# Editing a minibinder against a DUF937 domain-containing protein

The surface this binder covers is a largely helical stretch flanked by two loops. The stretch presents a serine, an arginine and a few small hydrophobic side chains, while the loops expose backbone groups available for hydrogen bonding. The target is a DUF937 domain-containing protein from Comamonadaceae, and its partner is a 73-residue minibinder.

Target sequence: MNKLILGPLLGAILGRRMGGGALGRAGLGGRGAIVAMLLPYAMQWIQRNGGVGAVLKRFQEKGYSRQTASWVATGDNEVIDERAVEEVIGQNELTRLSQQLGVPEQEVKQDLAAALPEIVNQLTPQGLLGDDADRMLGDSLPAIEQEVQQARLEQQQH

Starting binder sequence: SESEEQRIKREIRERLMEIVGQAHKESPRAVIDEVDKLPGVGDKEKNDLITKGLEAVQAYFKGKHEEIERAVA

Here is the predicted structure of the unmutated complex.
């Protein structure tokens, strides 16, 4: 696997947050759209902040080394909460994103807490950080941006 | 088109990378498990040890990845 693909990634993130059987049909349209819009932002944020390895080091510095180790490993990812997202991404970025999406900051934090571990897990299919993960990120981002943009345009044209 | 030799090398590379990659993906869990067994170690020190262990795992497997690339070049 040399690229992330929106559908499987989104399904994994929503399943983690809601549980497999709790992917509620009535809420997934709006929730899924919000998470889909957050994915390019989270991936771009990783790029802007020095790549996958550098971002993991920021989480490690804040005391989340167990969680980051689990994200690059096989098995279940250990979760982070909204506090970890605040500490690493920063309140200014979260406020700006909340305003941009029209979504309460608490929900943005919850969605990013679910999305970031899964993005890292899927960017490290052979465990390597650094150039391999960052190359996969760069290869994946344009296609995911395009899929999200197409979904937004289709919604606006209805 | 890809020659028979090139195809065989690519398939060998892919298989070796899968084997090494799986070992790599299992290694951070082992680090967590071993650190968790340490008696009398507080959370901050465990965090530091896991960080160092992951760095060591990354360096080791990056070397293994490079060895495979050279072997099948």
């Amino acid at each position: 696997m040399n690229k992330l693909i929106l559908g499987p990634l989104l399904g994994a993130i929503l399943g983690r947050r809601m549980g497999g059987g709790a992917l509620g049909r009535a809420g997934l349209g709006g929730r899924g759209a919000i998470v889909a819009m957050l994915l390019p932002y989270a991936m771009q944020w990783i790029q802007r902040n020095g790549g996958v390895g550098a971002v993991l080091k920021r989480f490690q510095e804040k005391g989340y080394s167990r969680q980051t180790a689990s994200w690059v490993a096989t098995g279940d990812n250990e979760v982070i909460d909204e506090r970890a997202v605040e500490e690493v991404i920063g309140q200014n970025e979260l406020t700006r994103l909340s305003q941009q999406l029209g979504v309460p900051e608490q929900e943005v934090k919850q969605d990013l807490a679910a999305a970031l571990p899964e993005i890292v897990n899927q960017l490290t299919p052979q465990g390597l950080l650094g150039d391999d993960a960052d190359r996969m990120l760069g290869d994946s981002l344009p296609a995911i941006e395009q899929e999200v943009q197409q979904a937004r345009l289709e919604q606006q044209q209805h | 088109s890809e020659s028979e030799e090139q195809r065989i090398k690519r398939e060998i590379r892919e298989r070796l990378m899968e084997i090494v990659g799986q070992a790599h993906k299992e290694s951070p869990r082992a680090v967590i498990d071993e650190v968790d067994k340490l008696p009398g170690v507080g959370d901050k020190e465990k965090n530091d040890l896991i960080t160092k262990g992951l760095e060591a795992v990354q360096a080791y497997f990056k070397g293994k990845h490079e060895e495979i690339e050279r072997a099948v070049a």

Every structure and binding outcome here is computed rather than measured.

In the starting model, the binder's first helix runs from the target's Gln126 loop, past the Thr74 loop, to Arg66. Its second helix returns from target Ser65 to Leu128. Each round edits the baseline, meaning the best design so far, which at first is the starting binder.

## Round 1: K25Y

Binder Lys25, on the first helix, lies between the target loops, hydrogen bonding to Val72, Thr74 and Thr124 and resting along Pro125 to Gly127. With K25Y, predicted binding deteriorates sharply versus the baseline, and the binder has no reliable placement. A rigid ring probably cannot imitate a flexible chain that delivers a charged amine to backbone carbonyls.

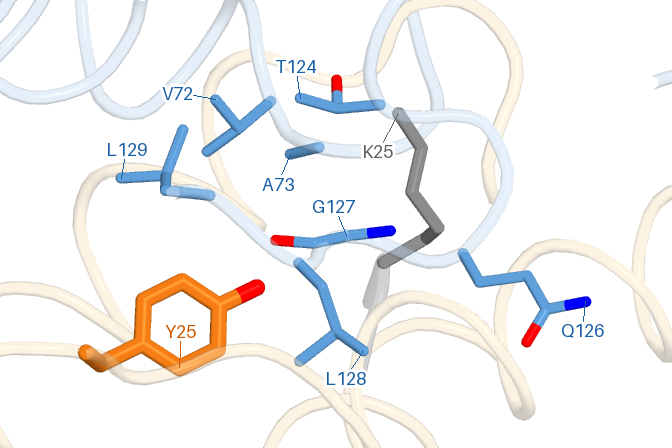
K25Y overlaid on the baseline pose near target Val72, Thr124 and Gln126, with the old side chain gray, the new one orange and target residues blue. Throughout, dashed lines are the polar contacts of just the one model drawn; the discussion ignores those that don't recur across predictions.

## Round 2: K46F

Binder Lys46, on the second helix, makes no lasting contact with the target. Computationally, the binder carrying K46F binds far less favorably than the baseline. Its position becomes uncertain, a result that direct contacts do not explain.

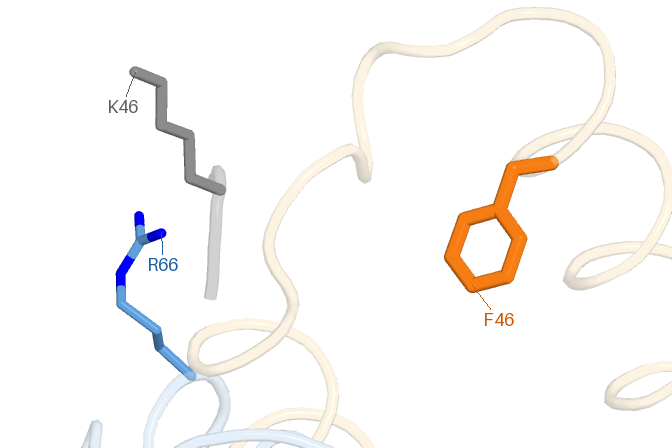
K46F overlaid on the baseline pose, with target Arg66.

## Round 3: I32W+D36E+Q58S

Binder Ile32 rests against target Arg66 and Ala69, and binder Asp36 forms a salt bridge with that arginine. Binder Gln58 hydrogen bonds to the target backbone at Gly127 and Leu129. If I32W+D36E+Q58S is made, the binder is expected to bind much worse. No dependable complex emerges. Crowding by tryptophan, a displaced salt bridge or serine's short reach could each contribute.

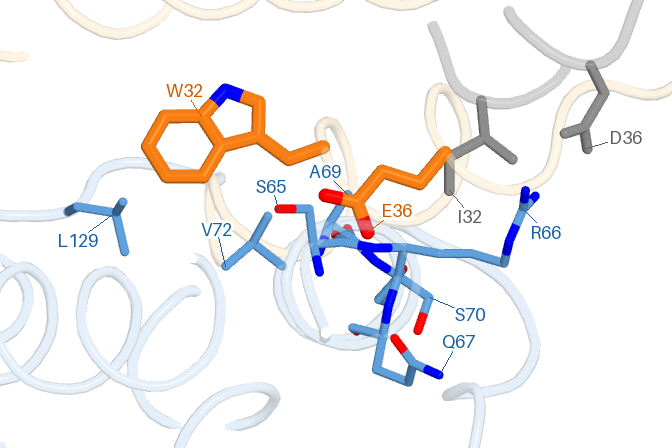
I32W and D36E overlaid on the baseline pose near target Arg66, Ala69 and Ser70.

## Round 4: T51I

Binder Thr51, on the second helix, hydrogen bonds to target Ser65. T51I sends predicted binding far down versus the baseline and leaves the binding mode unresolved. Isoleucine keeps threonine's branched shape but lacks its hydroxyl, so the lost hydrogen bond is a likely cause.

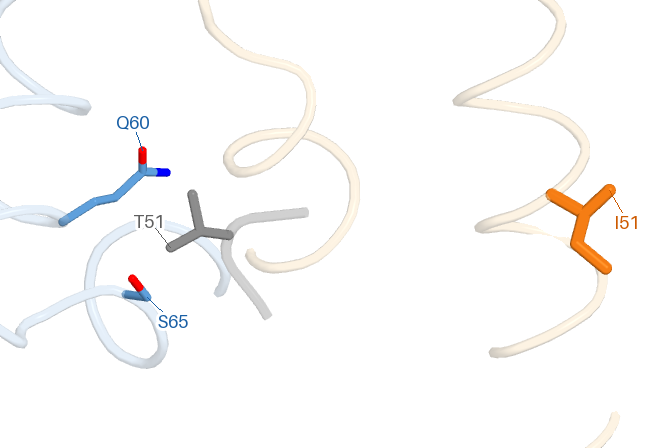
T51I overlaid on the baseline pose beside target Gln60 and Ser65.

## Round 5: Q58Y

Besides bonding to the target backbone, binder Gln58 lies against target Leu128 and Leu129. The modelled grip of the Q58Y variant loosens greatly, and its contacts cannot be assigned reliably. Glutamine's amide can donate and accept hydrogen bonds along a loop, in a geometry tyrosine probably cannot match.

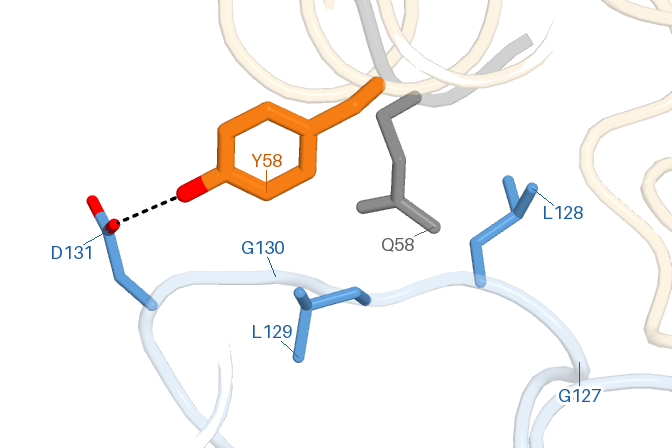
Q58Y beside the target segment from Gly127 to Asp131.

## Round 6: T51L

Leucine now replaces binder Thr51, the hydrogen-bond partner of target Ser65. With T51L, computed binding deteriorates steeply, and the model offers no trustworthy arrangement. Two differently shaped hydrophobic residues fare alike here, suggesting a need for threonine's hydroxyl, its small size or both.

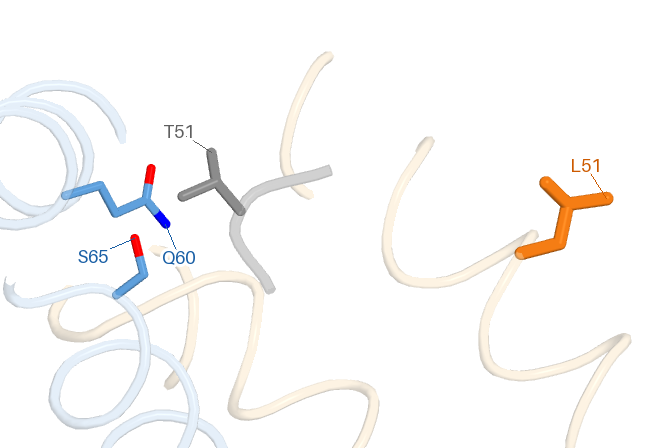
T51L overlaid on the baseline pose beside target Gln60 and Ser65.

## Round 7: K25Q+I32F+N47K

Binder Lys25 bridges the target loops, and binder Ile32 meets target Arg66 and Ala69. Binder Asn47, on the second helix, hydrogen bonds to the backbone of target Gln60 and to both the backbone and side chain of Ser65. Computationally, K25Q+I32F+N47K binds very unfavorably compared with the baseline. The variant has no settled position, and with several interface regions changed together, no single edit can be blamed.

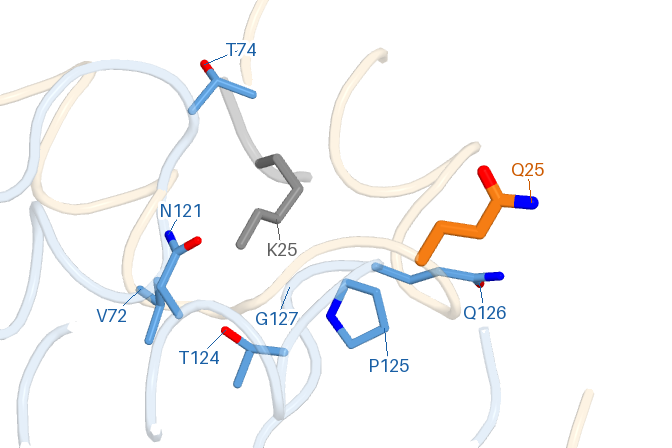
K25Q overlaid on the baseline pose among target Val72, Thr74 and Thr124.

## Round 8: K25S

Serine replaces binder Lys25, whose side chain reaches the backbone of target Val72 and Thr124. If K25S is made, the binder is predicted to bind far worse, with no clear docking geometry. Since a small residue fares poorly just as tyrosine does, the problem is probably the loss of lysine's reach or charge, beyond any crowding.

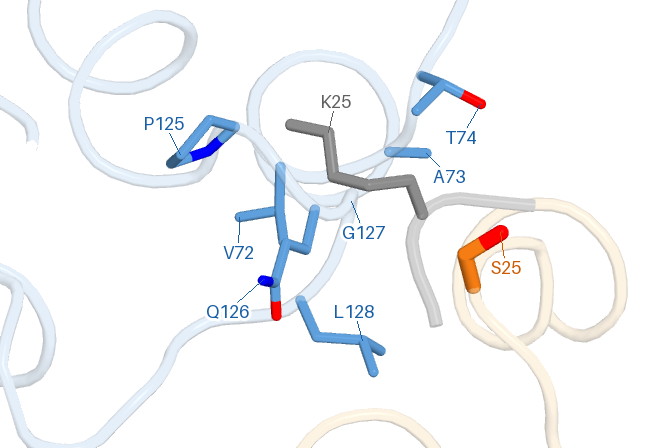
K25S with target Val72, Thr74 and Gln126.

## Round 9: H24F+K25D+K46H

Binder His24 hydrogen bonds to the backbone of target Gln126 and leans on Gln126 through Leu128. Binder Lys25 spans the loops, while binder Lys46 has no steady partner. H24F+K25D+K46H brings predicted binding down versus the baseline.

Binder Phe24 meets only target Gly127, binder Asp25 touches target Thr74 and Gln126 without lysine's hydrogen bonds, and binder His46 grazes target Arg66. Binder Arg29 also loses its salt bridge to target Glu78. The missing polar contacts plausibly explain the decline, though not why it is milder than with K25S or K25Y alone.

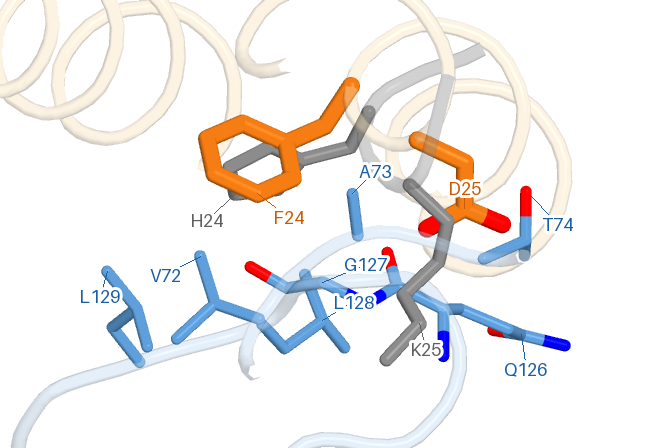
K25D and H24F with target Thr74, Gln126 and Gly127.

## Round 10: H24W

This edit changes only binder His24, the backbone partner of target Gln126. The predicted grip of the H24W variant loosens. Its placement is too uncertain to show new contacts, but a bulky ring may be unable to present a hydrogen-bond donor where histidine does.

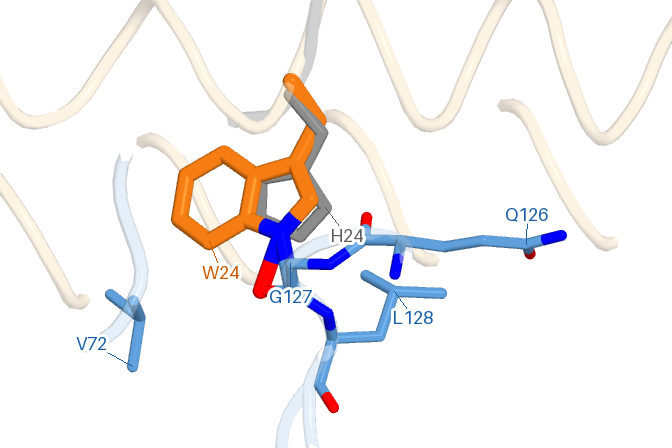
H24W near target Gln126, Gly127 and Leu128.

## Round 11: K25N

Asparagine takes the place of binder Lys25 between the target's Thr74 and Gln126 loops. With K25N, modelled binding deteriorates severely, and no convincing complex forms. Polarity alone seems insufficient, perhaps because a short, neutral amide cannot link both loops.

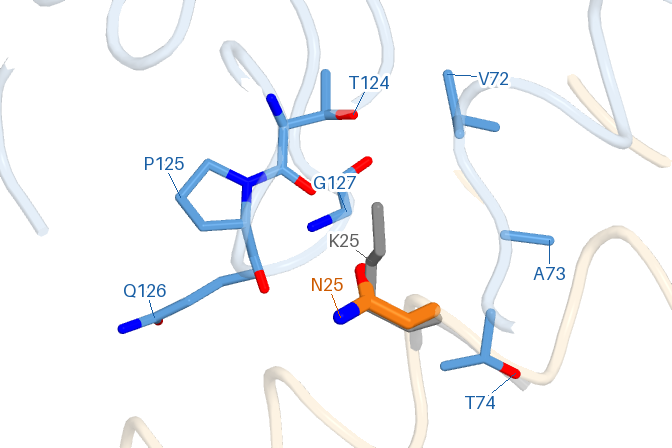
K25N overlaid on the baseline pose among target Val72, Thr74 and Thr124.

## Round 12: K25I+N47S+F61V

Binder Lys25 holds the loops, binder Asn47 bonds to target Gln60 and Ser65, and binder Phe61 brushes target Leu128. In the computation, the binder carrying K25I+N47S+F61V binds much less favorably than the baseline. Its orientation is undetermined. Lost hydrogen bonds are a reasonable guess, although the edits' effects cannot be separated.

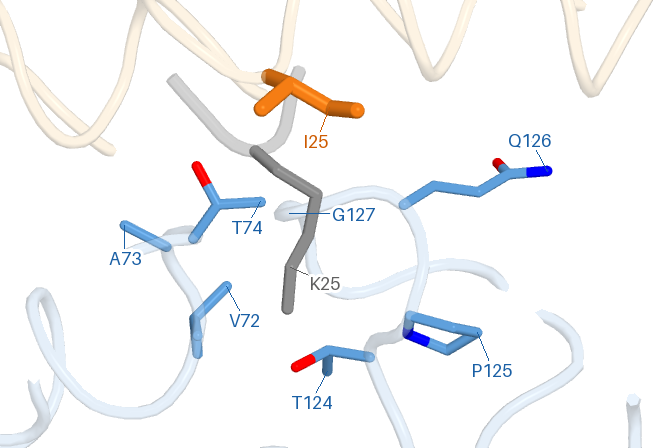
K25I with target Val72, Thr74, Thr124 and Gln126.

## Round 13: F61L

Binder Phe61, late in the second helix, has only glancing contact with target Leu128. If F61L is made, the binder is expected to bind worse.

Binder Leu61 now sits against target Leu128, and binder Glu26 gains a hydrogen bond to target Thr74. However, binder His24 loses its bond to target Gln126 and its contact with Gly127 and Leu128. The local gain apparently costs more elsewhere, which is why the whole interface needs checking after an edit.

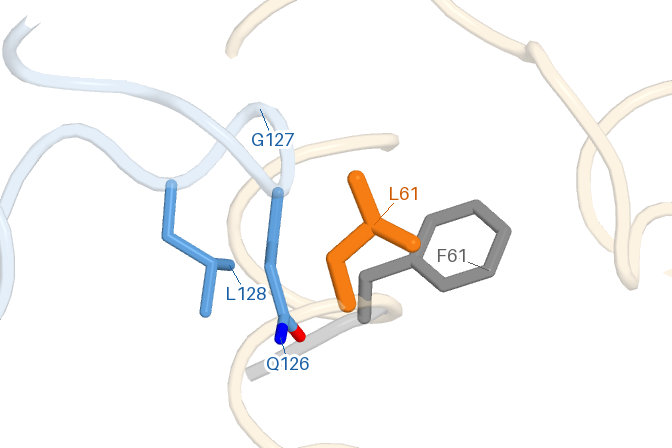
F61L with target Gln126, Gly127 and Leu128.

## Round 14: N47R

Binder Asn47 tucks against target Gly63 while hydrogen bonding to Gln60 and Ser65. N47R drives computed binding far down, leaving no reliable fit. Arginine is a capable hydrogen-bond donor, but it is probably too long for a site where a compact amide sits close to the backbone.

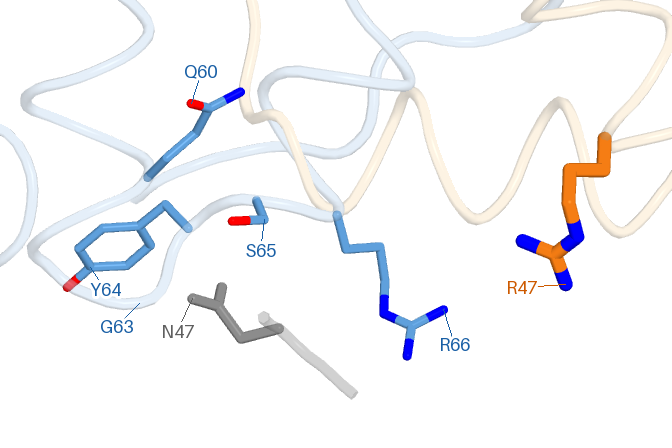
N47R overlaid on the baseline pose near target Gln60, Gly63 and Ser65.

## Round 15: K62D

Binder Lys62, on the second helix, only skims target Leu128. The predicted grip of the K62D variant loosens drastically, and its pose is uncertain. So faint a contact does not explain this, though charge reversal or aspartate's low helix propensity might. The starting binder remains the baseline.

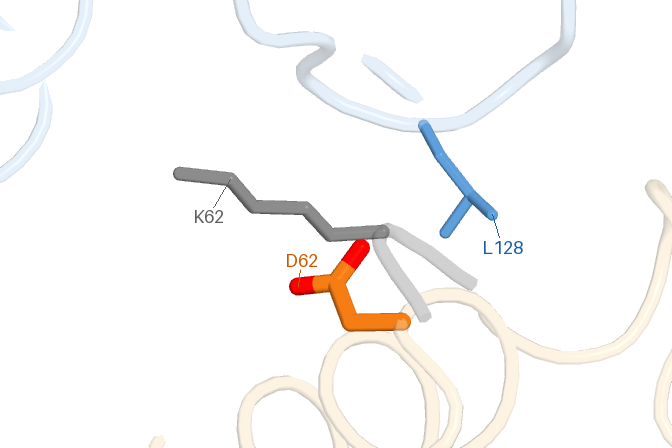
K62D beside target Leu128.

## Round 16: M17H

Binder Met17, on the first helix, lies at the interface rim in marginal contact with target Gln126. With M17H, predicted binding improves greatly over the baseline. Binder His17 touches that glutamine just as lightly, so the contacts do not explain the gain. A more polar residue may simply suit the rim. M17H is carried forward into the baseline.

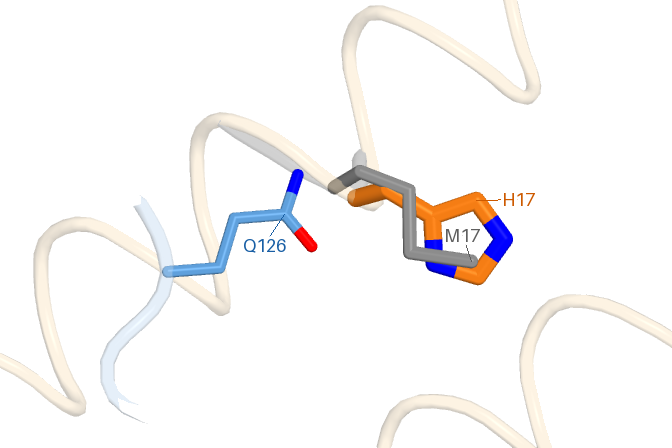
M17H beside target Gln126.

## Round 17: H24N+Q58N+K62D

Binder His24 and Gln58 both hydrogen bond to the backbone of the target's Gln126 loop, and binder Lys62 grazes target Leu128. Computationally, adding H24N+Q58N+K62D makes binding far less favorable, with no well-defined complex, so the baseline stands. K62D is suspect given its earlier result alone, and the shorter amide at binder position 58 may also fall short of the loop.

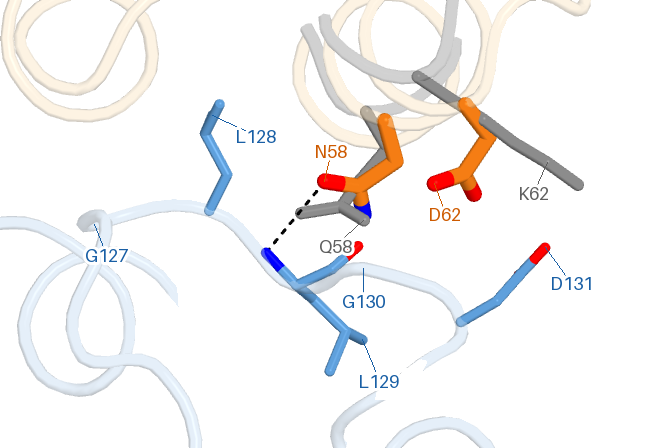
Q58N and K62D along target Gly127 to Asp131.

## Round 18: E18A+H24N+E34D

All three edits lie on the first helix. Binder Glu18 brushes target Gln126, binder His24 bonds to that residue's backbone, and binder Glu34 has no persistent target contact. E18A+H24N+E34D moves predicted binding up versus the baseline.

Binder Asn24 hydrogen bonds to the backbone of both target Gln126 and Gly127, though it no longer rests on Leu128. Binder Lys25 gains close contact with target Thr74 relative to the baseline, while binder Ala18 stays marginal and Asp34 stays unengaged. The added backbone bond is a plausible cause, but no variant isolates H24N. All three edits join M17H in the baseline.

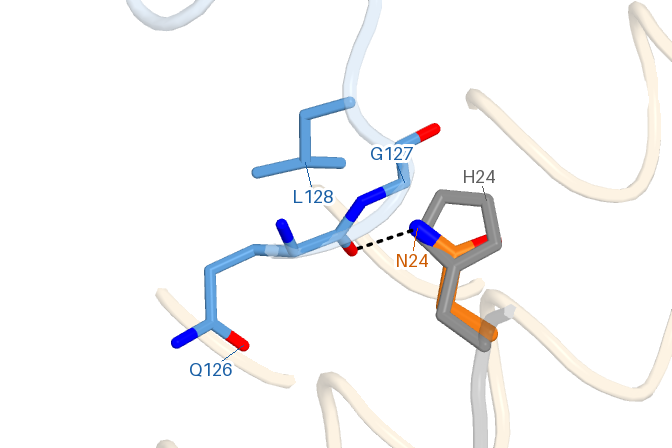
H24N with target Gln126, Gly127 and Leu128.

## Round 19: P28T

In the baseline, binder Pro28 sits within the first helix against target Ala69 and Ala73. P28T takes predicted binding up, and the edit is kept.

Binder Thr28 touches the same alanines, but its neighbors shift. Binder Lys25 settles against target Val72, binder Arg29 meets target Ala73, and binder Leu54 trades target Val72 for Leu129. Proline constrains the backbone and lacks an amide hydrogen, so replacing it may let the helix seat more comfortably.

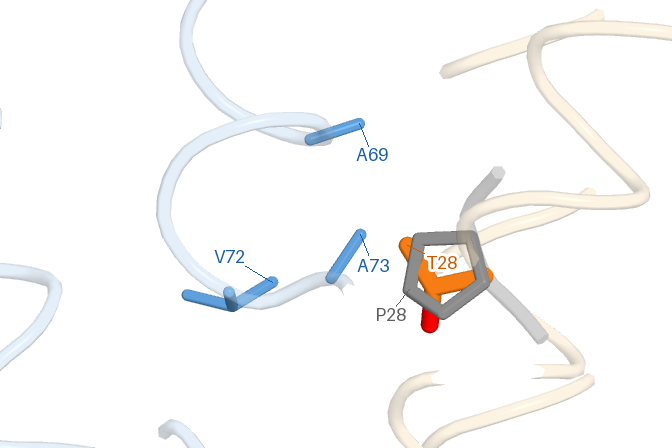
P28T with target Ala69, Val72 and Ala73.

## The resulting design: M17H+E18A+H24N+P28T+E34D

The best design overall carries these five edits, all on the first helix. It is predicted to bind far better than the starting binder, and its interface is modelled with confidence.

Final binder sequence: SESEEQRIKREIRERLHAIVGQANKESTRAVIDDVDKLPGVGDKEKNDLITKGLEAVQAYFKGKHEEIERAVA

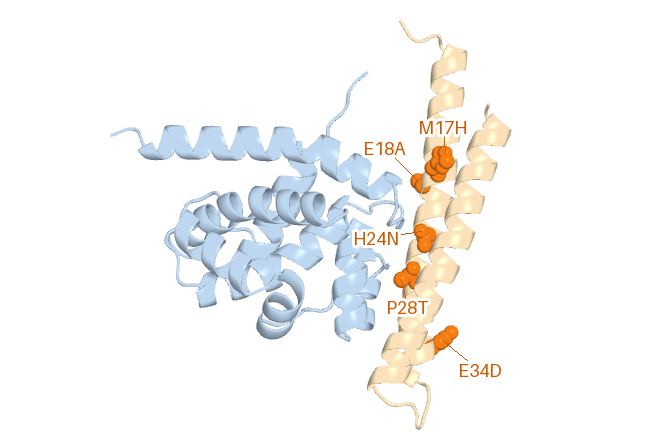
The whole final complex, with the target pale blue, the binder pale orange and side chains that differ from the start as orange spheres.

## What this target wants from a binder

The predictions favor polar side chains of suitable length to reach the target's exposed backbone. On the binder, that means lysine at 25 between the loops, asparagine at 47 beside target Gln60 and Ser65, and glutamine at 58 along target Gly127 to Leu129. Threonine at binder position 51 supplies a small hydroxyl partner for target Ser65, and a compact donor such as asparagine appears to suit binder position 24.

Between these anchors, the models favor modest side chains over the target's alanines: binder Thr28 in preference to proline, alongside Ile32 and Leu54. Binder Arg29 bonds to the backbone of target Thr74 and Asp76, and binder Asp36 pairs with target Arg66, though neither is tested alone. At the rim, histidine is strongly favored over methionine at binder position 17, for unclear reasons.

The predictions argue against replacing binder Lys25, and against large aromatics at 24 or 58, larger hydrophobic residues at 51 and arginine at 47. They also disfavor K46F, F61L and K62D, so a position with little target contact is not necessarily free to change.